# Interface edits in an antibody Fv against a Pseudomonas PAAR domain-containing protein

The surface covered by this antibody Fv on its target, a PAAR domain-containing protein from Pseudomonas, comprised a pair of strands, the loop joining them and neighbouring loops. It mixed acidic side chains with leucines and histidines. All structures and binding effects described here were predicted computationally, and none was measured.

Target sequence: MLPLVRVGDSMSPFGGEVLEGHYEAFGQPVACVGDQARCELHGLTHIAEGTSVAIMDGKLVALHGHECDCGCTLVSSLAASFMVVAP

Starting Fv: VH: QVQLVQSGAEVKKPGASVKVSCKGSGYTFTKKPIHWVRQAPGQRLEWIGEIVPRYLSTYYNQKFKGRVTLTVDISASTAYMELSSLRSEDTAVYYCARRLLRPGEPRYFDVWGQGTLVTVSS VL: DVVMTQSPLSLPVTPGEPASISCRSSQSLTSRVGSSFVNWYLQKPGQSPQLLIYGASNRFSGVPDRFSGSGSGTDFTLKISRVEAEDVGVYYCMQRWIETPTFGQGTKVEIK

Predicted starting complex, target first:
């Protein structure tokens, strides 16, 4: 089970920041497919991957390790705290 | 050959709406975002918004919030920009442009439409 | 929004002379890994804009090597080593590091 990604979470391997999300989990909006992110190498990009078992605003919820269109991956801040949210 | 071909010039009265089309050819339409930019006479270029056809995601310049709607018809490989509540200062040439995506490089607008003159006259 | 300020706004040149155009931003446009998200476009009379330089310093395919770009942070420069007649038009810098892309005012280059 992988943690969800939220606004403010980073990207791998070059760094980055998730810019958009929906509703809130633990004080930050939840990131979904199609939401915007900014990669330190590639600039503005969009989340390209999500889980089919969790949907917000008609969009698939993004999880730790999911890809953006630029090829970089999302890094959940919740994984570092061992906080796991089941989709 | 990659092309973006826009609809023809429009003359509108204040308060009306205009819908400009942008047909893409020579590439996979859903793989590239379409941006809209305008240029009033003697003024700088001004970004209006972006639509990402793959996700149907839209992003708007807050200056136009509530007046602009970006849509696509994927089967026709065509993007549309609709601007409502037109004012005389909306008189401009409206361009569509696609964003080039290359792995490992910054992104930029590599192909532009020919422009569509929209004139708003009282 | 990020303000992009170009200077000069008008640049009359004699053919064969160098030209230099400055673009300054109200915020840094350089990422933590050193990439700069500034592009330069040329709009020739009666035409759509065309890309010259991307990433502050990279020439787009087919652009003559008399064009060069440089800069980082908030200060960016486009140089033309020897201006030719076909170089006339309006030059724009543009940023797409911050969510709303913004353009400079344009620099009109013309033959005097």
């Amino acid at each position: 089970m992988l943690p969800l990604v939220r606004v403010g979470d980073s990207m791998s391997p070059f760094g980055g920041e998730v810019l958009e999300g929906h509703y809130e989990a633990f004080g930050q909006p939840v990131a979904c497919v199609g939401d915007q992110a900014r990669c330190e190498l590639h600039g503005l990009t969009h989340i390209a991957e999500g889980t089919s078992v969790a949907i917000m605003d008609g969009k698939l919820v993004a999880l730790h390790g999911h890809e953006c269109d630029c090829g970089c991956t999302l890094v959940s801040s919740l994984a570092a705290s061992f906080m796991v949210v089941a989709p | 050959q990659v092309q973006l071909v826009q609809s023809g010039a429009e003359v509108k009265k204040p308060g009306a709406s205009v819908k400009v089309s942008c047909k893409g050819s020579g590439y996979t339409f859903t793989k590239k975002p379409i941006h809209w930019v305008r240029q009033a006479p003697g003024q700088r270029l001004e970004w209006i918004g972006e639509i990402v056809p793959r996700y149907l995601s839209t992003y708007y310049n807050q200056k136009f919030k509530g007046r602009v709607t970006l849509t696509v018809d994927i089967s026709a490989s065509t993007a549309y920009m609709e601007l409502s509540s037109l004012r005389s200062e909306d008189t401009a040439v409206y361009y569509c442009a696609r964003r080039l995506l290359r792995p490992g490089e910054p992104r930029y607008f590599d192909v532009w439409g020919q422009g569509t003159l929209v004139t708003v006259s009282s | 929004d990020v303000v992009m300020t170009q200077s000069p706004l008008s640049l009359p040149v004699t053919p064969g002379e160098p030209a230099s155009i400055s673009c300054r931003s109200s915020q840094s446009l350089t990422s933590r890994v050193g990439s700069s998200f500034v592009n330069w476009y040329l709009q020739k009379p009666g035409q759509s804009p065309q890309l010259l330089i991307y990433g502050a310093s990279n020439r787009f395919s087919g652009v003559p090597d008399r064009f060069s770009g440089s800069g980082s942070g908030t200060d960016f420069t486009l140089k033309i080593s020897r201006v030719e007649a076909e170089d006339v038009g309006v030059y724009y810098c543009m940023q797409r590091w911050i969510e709303t892309p913004t353009f400079g005012q344009g620099t009109k280059v013309e033959i005097k």

Residues were numbered sequentially along each chain. In the starting design, CDR-L1 lay against the target loop from Glu40 to Gly43, and CDR-L3 met target Leu19, Arg38, Glu40 and Leu44. CDR-H2 covered the area around target Glu20, His46 and Asp69, while CDR-H3 reached target His42 and Cys70. Each mutant was made from, and compared with, the working design, meaning the best design up to that point.

## Light-chain S31T and F37L

Light-chain S31T and F37L were predicted to make the Fv bind far worse. Light-chain Ser31 had hydrogen-bonded to the backbone of target Glu40, and light-chain Phe37 had rested against target Leu41, His42 and Gly43. The mutant could not be placed reliably, and the two effects could not be separated. Neither edit was kept.

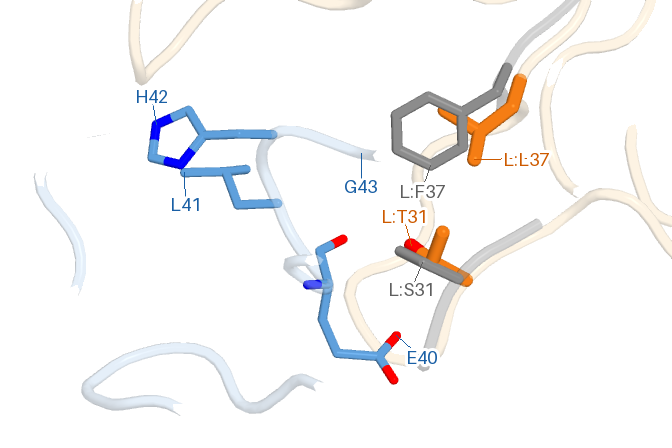
Light-chain S31T and F37L are overlaid on the earlier pose, with old side chains gray, new ones orange and target Glu40 to Gly43 blue. These views use one predicted model apiece and draw its polar contacts as dashes; the text goes by what most predictions agree on, which may be fewer bonds.

## Light-chain V33W and W97K

The light-chain V33W and W97K edits severely compromised predicted affinity and were dropped. Light-chain Val33 had contacted target Glu40 and Leu41, and light-chain Trp97 had lain against target Arg38 and Glu40. No dependable pose emerged, although crowding by the new tryptophan or repulsion between lysine and target Arg38 was plausible.

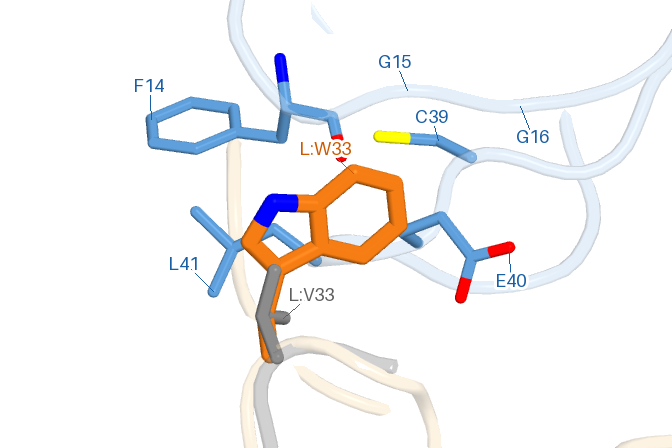
Light-chain V33W is overlaid on the earlier pose near target Phe14, Glu40 and Leu41.

## Light-chain S35A

With light-chain S35A, the Fv was predicted to bind more tightly than the working design. Serine had only grazed target Glu40 and Leu41, whereas alanine packed against Leu41, suggesting that a methyl group suited this nonpolar neighbour better than a hydroxyl. Light-chain Glu99 also gained a salt bridge to target Arg38, while heavy-chain Tyr59 lost its hydrogen bond to target His46. The edit was carried forward.

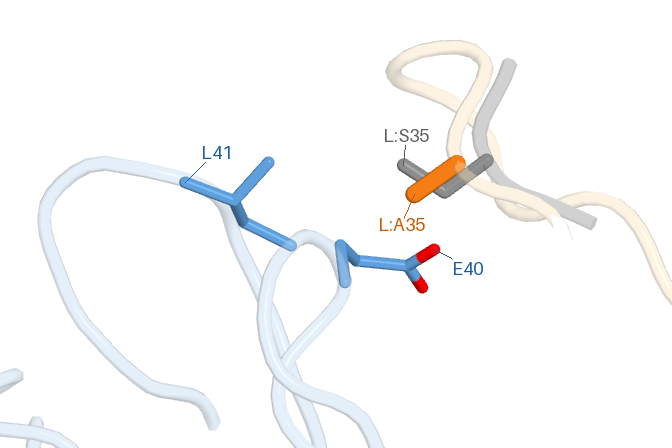
Light-chain S35A is shown beside target Glu40 and Leu41.

## Heavy-chain R107K and light-chain S31L

Under heavy-chain R107K and light-chain S31L, computed binding was far worse, and both were discarded. Heavy-chain Arg107 had hydrogen-bonded to target Thr45 and the backbone of target Leu44. Lysine preserved the charge but not the guanidinium geometry, and leucine lacked the hydroxyl that light-chain Ser31 had offered target Glu40. Without a reliable pose, the cause remained open.

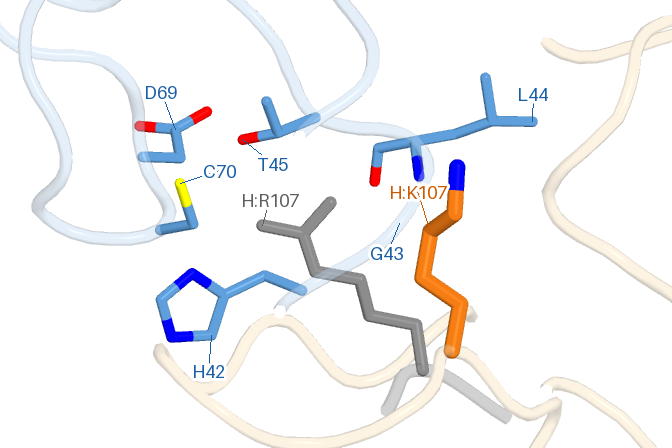
Heavy-chain R107K is overlaid on the earlier pose near target His42, Leu44 and Thr45.

## Heavy-chain Y59E

Heavy-chain Y59E made the Fv bind worse in the prediction and was not retained. Tyrosine had hydrogen-bonded to target Glu20 and the target Gly34 backbone while contacting target His46. Glutamate gave up those contacts and put a negative charge near target Glu20, probably causing repulsion. The salt bridge from light-chain Glu99 to target Arg38 also disappeared.

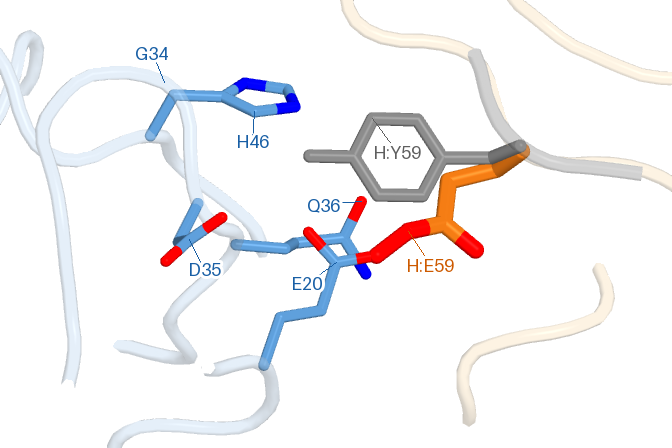
Heavy-chain Y59E is shown with target Glu20, Gly34, Gln36 and His46.

## Light-chain R32S and V33E

The light-chain R32S and V33E edits sharply reduced expected affinity and were set aside. Light-chain Arg32 had held target Glu40 through packing and a backbone hydrogen bond, and light-chain Val33 had contacted target Glu40 and Leu41. The pose became uncertain, but a carboxylate between an acid and a leucine seemed a likely liability.

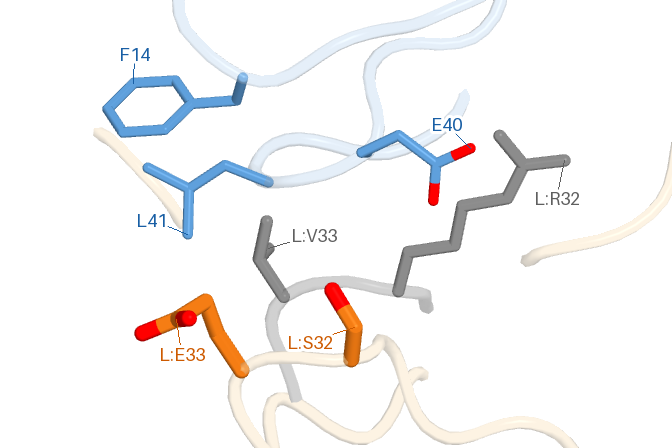
Light-chain R32S and V33E are overlaid on the earlier pose near target Phe14, Glu40 and Leu41.

## Heavy-chain Y59R and light-chain R96I

The mutant carrying heavy-chain Y59R and light-chain R96I was modelled as a tighter binder than the working design. Heavy-chain Arg59 kept tyrosine's bond to the target Gly34 backbone, formed a salt bridge with target Glu20 and hydrogen-bonded to target His46, which heavy-chain Glu50 now also reached. Light-chain Ile96 only brushed target Leu44, where arginine had packed, and light-chain Glu99 lost its bridge to target Arg38. Charge complementarity may have helped, though neither edit was isolated. Both were carried forward.

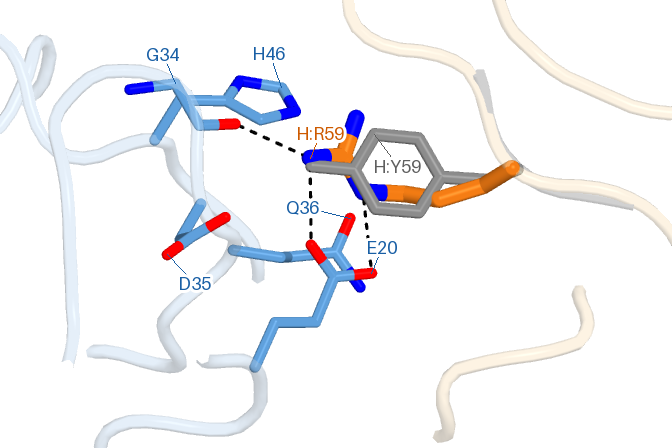
Heavy-chain Y59R is shown with target Glu20, Gly34, Gln36 and His46.

## Light-chain S31T and E99N

Under light-chain S31T and E99N, predicted binding was far worse, and neither was kept. Light-chain Ser31 had bonded to the target Glu40 backbone, whereas light-chain Glu99 had scarcely reached target Gln36 and Leu44. As with the earlier S31T mutant, no trustworthy pose resulted. Threonine's extra methyl group may have fitted poorly, although it was accompanied by another edit both times.

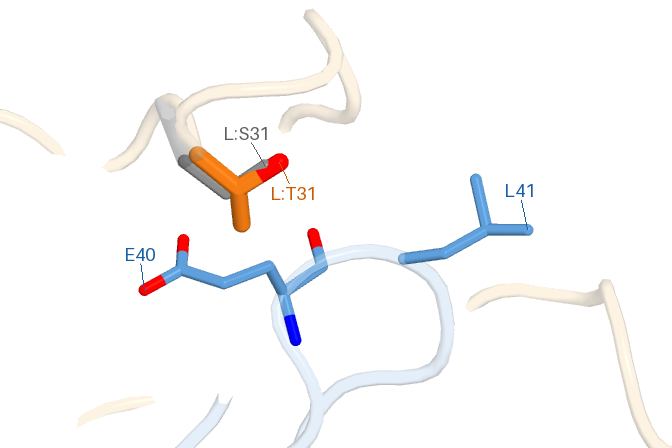
Light-chain S31T is overlaid on the earlier pose beside target Glu40 and Leu41.

## Heavy-chain R99Q and light-chain S31G

Heavy-chain R99Q and light-chain S31G made little difference to predicted binding, so the working design stood. Glutamine, like arginine, made only marginal contact with target Leu44. Glycine lost serine's bond to target Glu40, and heavy-chain Glu50 lost its bond to target His46. New contacts may have compensated: heavy-chain Arg107 paired its backbone with that of target His42, and light-chain Val33 reached target Phe14.

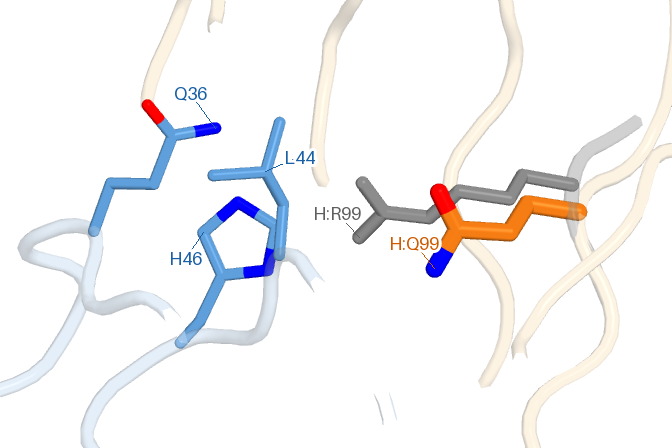
Heavy-chain R99Q is shown with target Gln36, Leu44 and His46.

## Heavy-chain S57E and R99P

The heavy-chain S57E and R99P edits greatly compromised computed affinity and were dropped. Heavy-chain Ser57 had hydrogen-bonded to the target Gly34 backbone, while heavy-chain Arg99 had skimmed target Leu44 and His46. The complex could not be modelled with confidence. Glutamate may have been ill suited to this acidic surface, or proline may have distorted CDR-H3.

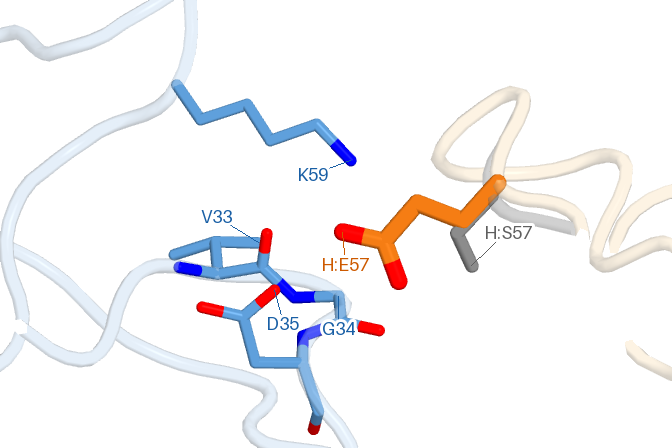
Heavy-chain S57E is overlaid on the earlier pose near target Val33, Gly34, Asp35 and Lys59.

## Heavy-chain R59Y and R99N

With heavy-chain R59Y and R99N, the Fv was expected to bind more loosely than the working design. Tyrosine replaced the salt bridge to target Glu20 with a hydrogen bond, and target His46 lost its hydrogen bonds to heavy-chain positions 50 and 59. Asparagine made no persistent target contact. The thinner polar network offered one possible explanation, and neither edit was retained.

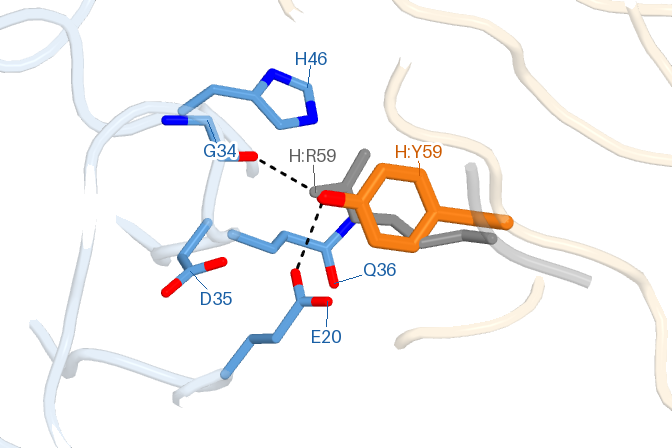
Heavy-chain R59Y is shown with target Glu20, Gly34, Gln36 and His46.

## Light-chain F37M

Under light-chain F37M, modelled binding was far worse. Phenylalanine had spanned target Leu41, His42 and Gly43, but methionine reached only Leu41. The pose shifted, bringing heavy-chain Glu50 near the like charge of target Asp69 and moving heavy-chain Tyr55 from target Val33 toward target Glu49 and Glu67. The flat ring apparently helped seat the whole Fv, and phenylalanine was retained.

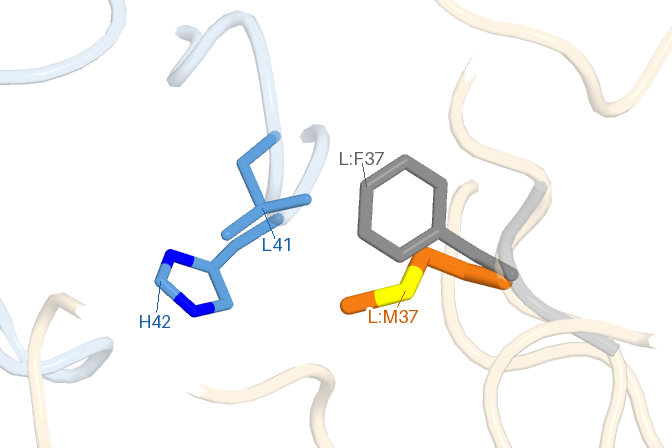
Light-chain F37M is shown beside target Leu41 and His42, with the earlier binder overlaid on the new pose.

## Heavy-chain R107T and light-chain I98D

Heavy-chain R107T and light-chain I98D were predicted to make the Fv bind far better, and both were carried forward. Arginine had contacted target Leu44, whereas threonine made a backbone-to-backbone hydrogen bond with target His42. Aspartate, like isoleucine, hardly met target Arg38 and Leu44, though its charge may have complemented Arg38. Light-chain Val33 gained contact with target Phe14, and light-chain Trp97 gained a backbone hydrogen bond to target Arg38 while losing packing on target Glu40 and Gly43. These exchanges did not fully explain so large a gain or assign it to either edit.

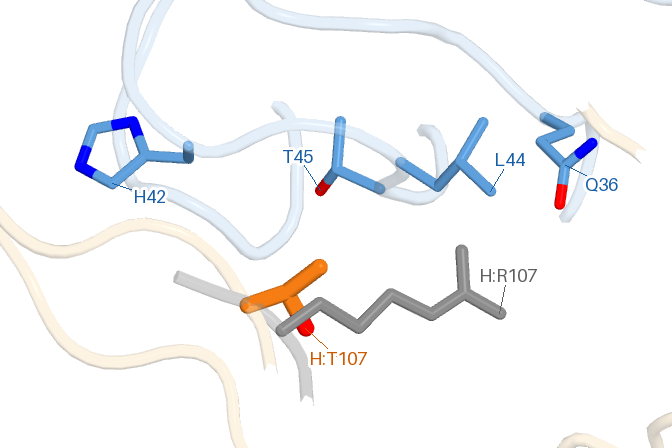
Heavy-chain R107T is shown with target Gln36, His42, Leu44 and Thr45.

## Heavy-chain R59T

The heavy-chain R59T edit left predicted affinity about the same and was not adopted. Threonine only brushed target Gln36, giving up arginine's salt bridge to target Glu20 and hydrogen bonds to target Gly34 and His46. The contacts did not explain this tolerance, which suggested that the network was dispensable in this background.

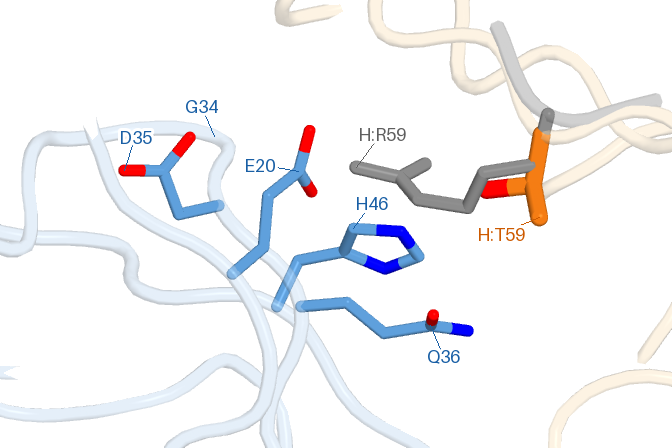
Heavy-chain R59T is shown with target Glu20, Gly34, Gln36 and His46.

## Heavy-chain R59K and light-chain I96Q

With heavy-chain R59K and light-chain I96Q, computed binding was on par with the working design, which stayed unchanged. Despite its charge, lysine kept only the packing against target Gln36. Glutamine, like isoleucine, sat at the fringe of target Leu44, and heavy-chain Arg99 lost its packing there. The bridge to target Glu20 again appeared unnecessary.

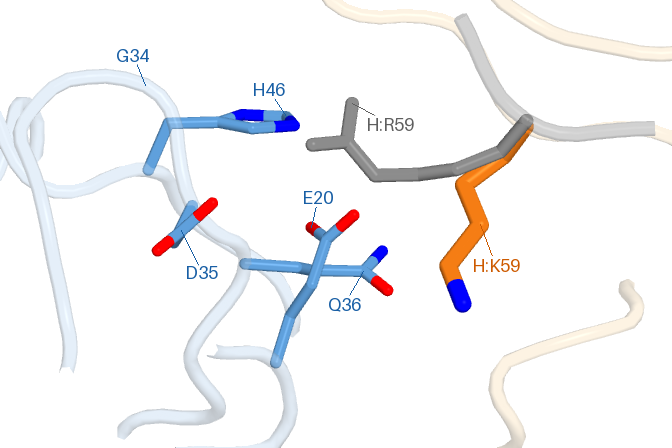
Heavy-chain R59K is shown with target Glu20, Gly34, Gln36 and His46.

## Heavy-chain R99T and light-chain R32S

Under heavy-chain R99T and light-chain R32S, predicted binding was essentially unaffected, and neither was adopted. Threonine lost arginine's packing and hydrogen bond at target Leu44, and heavy-chain Leu101 drew away from target Thr45. Serine preserved the backbone hydrogen bond to target Glu40 and also bonded through its side chain. This tolerance pointed toward light-chain V33E as the harmful partner in the earlier pair, although the background had changed.

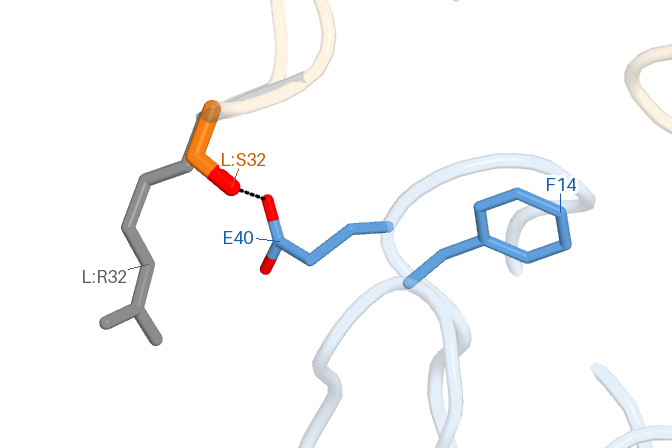
Light-chain R32S is shown with target Phe14 and Glu40.

## Light-chain S31H and I96M

Light-chain S31H and I96M made the Fv bind worse in the model and were discarded. Histidine lost serine's bond to the target Glu40 backbone, while methionine remained peripheral to target Leu44. Heavy-chain Arg59 lost its bonds to target Glu20 and Gly34, as did heavy-chain Glu50 to target His46. Because glycine had been tolerated at light-chain position 31, bulk seemed a likelier cause than the missing hydroxyl.

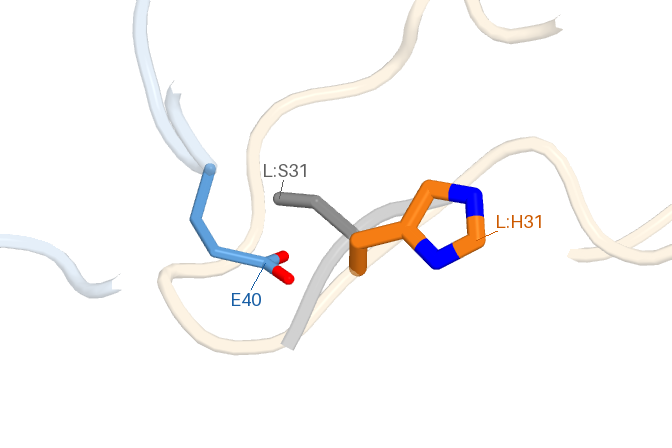
Light-chain S31H is shown beside target Glu40.

## Heavy-chain Y55I and light-chain A35Y

The heavy-chain Y55I and light-chain A35Y edits compromised predicted affinity and were not kept. Isoleucine retained contact with target Val33 and Gly34 but lost tyrosine's reach to target His46, Ala48 and Asp69, including the hydrogen bond to Asp69. Light-chain Tyr35 still met target Leu41, but light-chain Val33 lost contact with target Phe14 and Leu41, perhaps through crowding. Either edit could have been responsible.

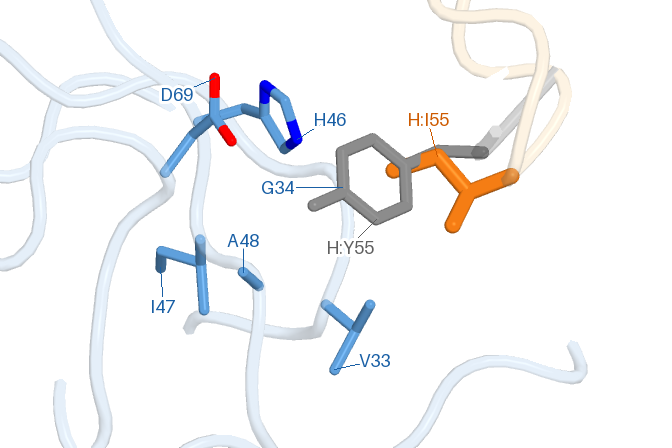
Heavy-chain Y55I is shown with target Val33, Gly34, His46, Ala48 and Asp69.

## The resulting design

The best design overall carried heavy-chain Y59R and R107T with light-chain S35A, R96I and I98D. It was predicted to bind far better than the starting Fv, and its interface was modelled with confidence.

Final Fv: VH: QVQLVQSGAEVKKPGASVKVSCKGSGYTFTKKPIHWVRQAPGQRLEWIGEIVPRYLSTRYNQKFKGRVTLTVDISASTAYMELSSLRSEDTAVYYCARRLLRPGEPTYFDVWGQGTLVTVSS VL: DVVMTQSPLSLPVTPGEPASISCRSSQSLTSRVGASFVNWYLQKPGQSPQLLIYGASNRFSGVPDRFSGSGSGTDFTLKISRVEAEDVGVYYCMQIWDETPTFGQGTKVEIK

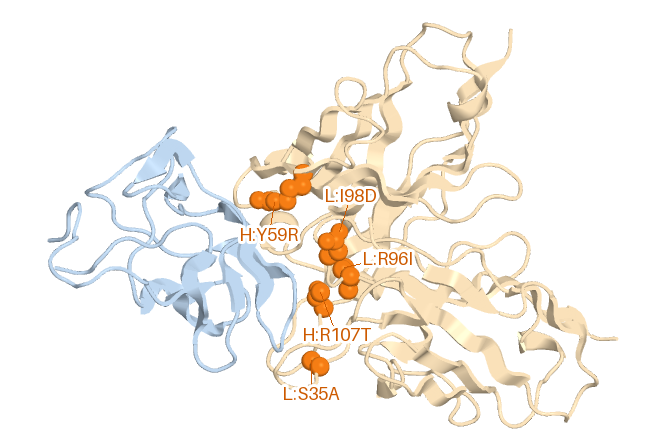
The final complex is shown with the target pale blue, the binder pale orange and side chains that differ from the start as orange spheres.

## What the predictions favored

At the target loop from Glu40 to Gly43, the predictions favored a closely fitted CDR-L1. Single edits supported phenylalanine at light-chain position 37 and alanine at 35. Paired edits suggested a small residue, serine or glycine, at light-chain position 31 and a compact nonpolar one such as valine at 33, whereas position 32 accepted arginine or serine. Nearby, light-chain Trp97 lay against target Arg38. The largest predicted gain came from heavy-chain Thr107, whose backbone met target His42, together with light-chain Asp98.

Around target His46 and Asp69, the favored design kept the broad ring and hydroxyl of heavy-chain Tyr55, alongside an untested salt bridge from heavy-chain Arg54 and packing by heavy-chain Val52 and Leu101. Arginine at heavy-chain position 59 complemented target Glu20, but threonine or lysine served about equally in the final background.

The predictions disfavored an acid facing target Glu20 and loss of the ring at light-chain position 37. With less certainty, because the edits came in pairs, they also disfavored added bulk at light-chain positions 31, 33 and 35, glutamate at light-chain 33 or heavy-chain 57, lysine at light-chain 97 and proline at heavy-chain 99.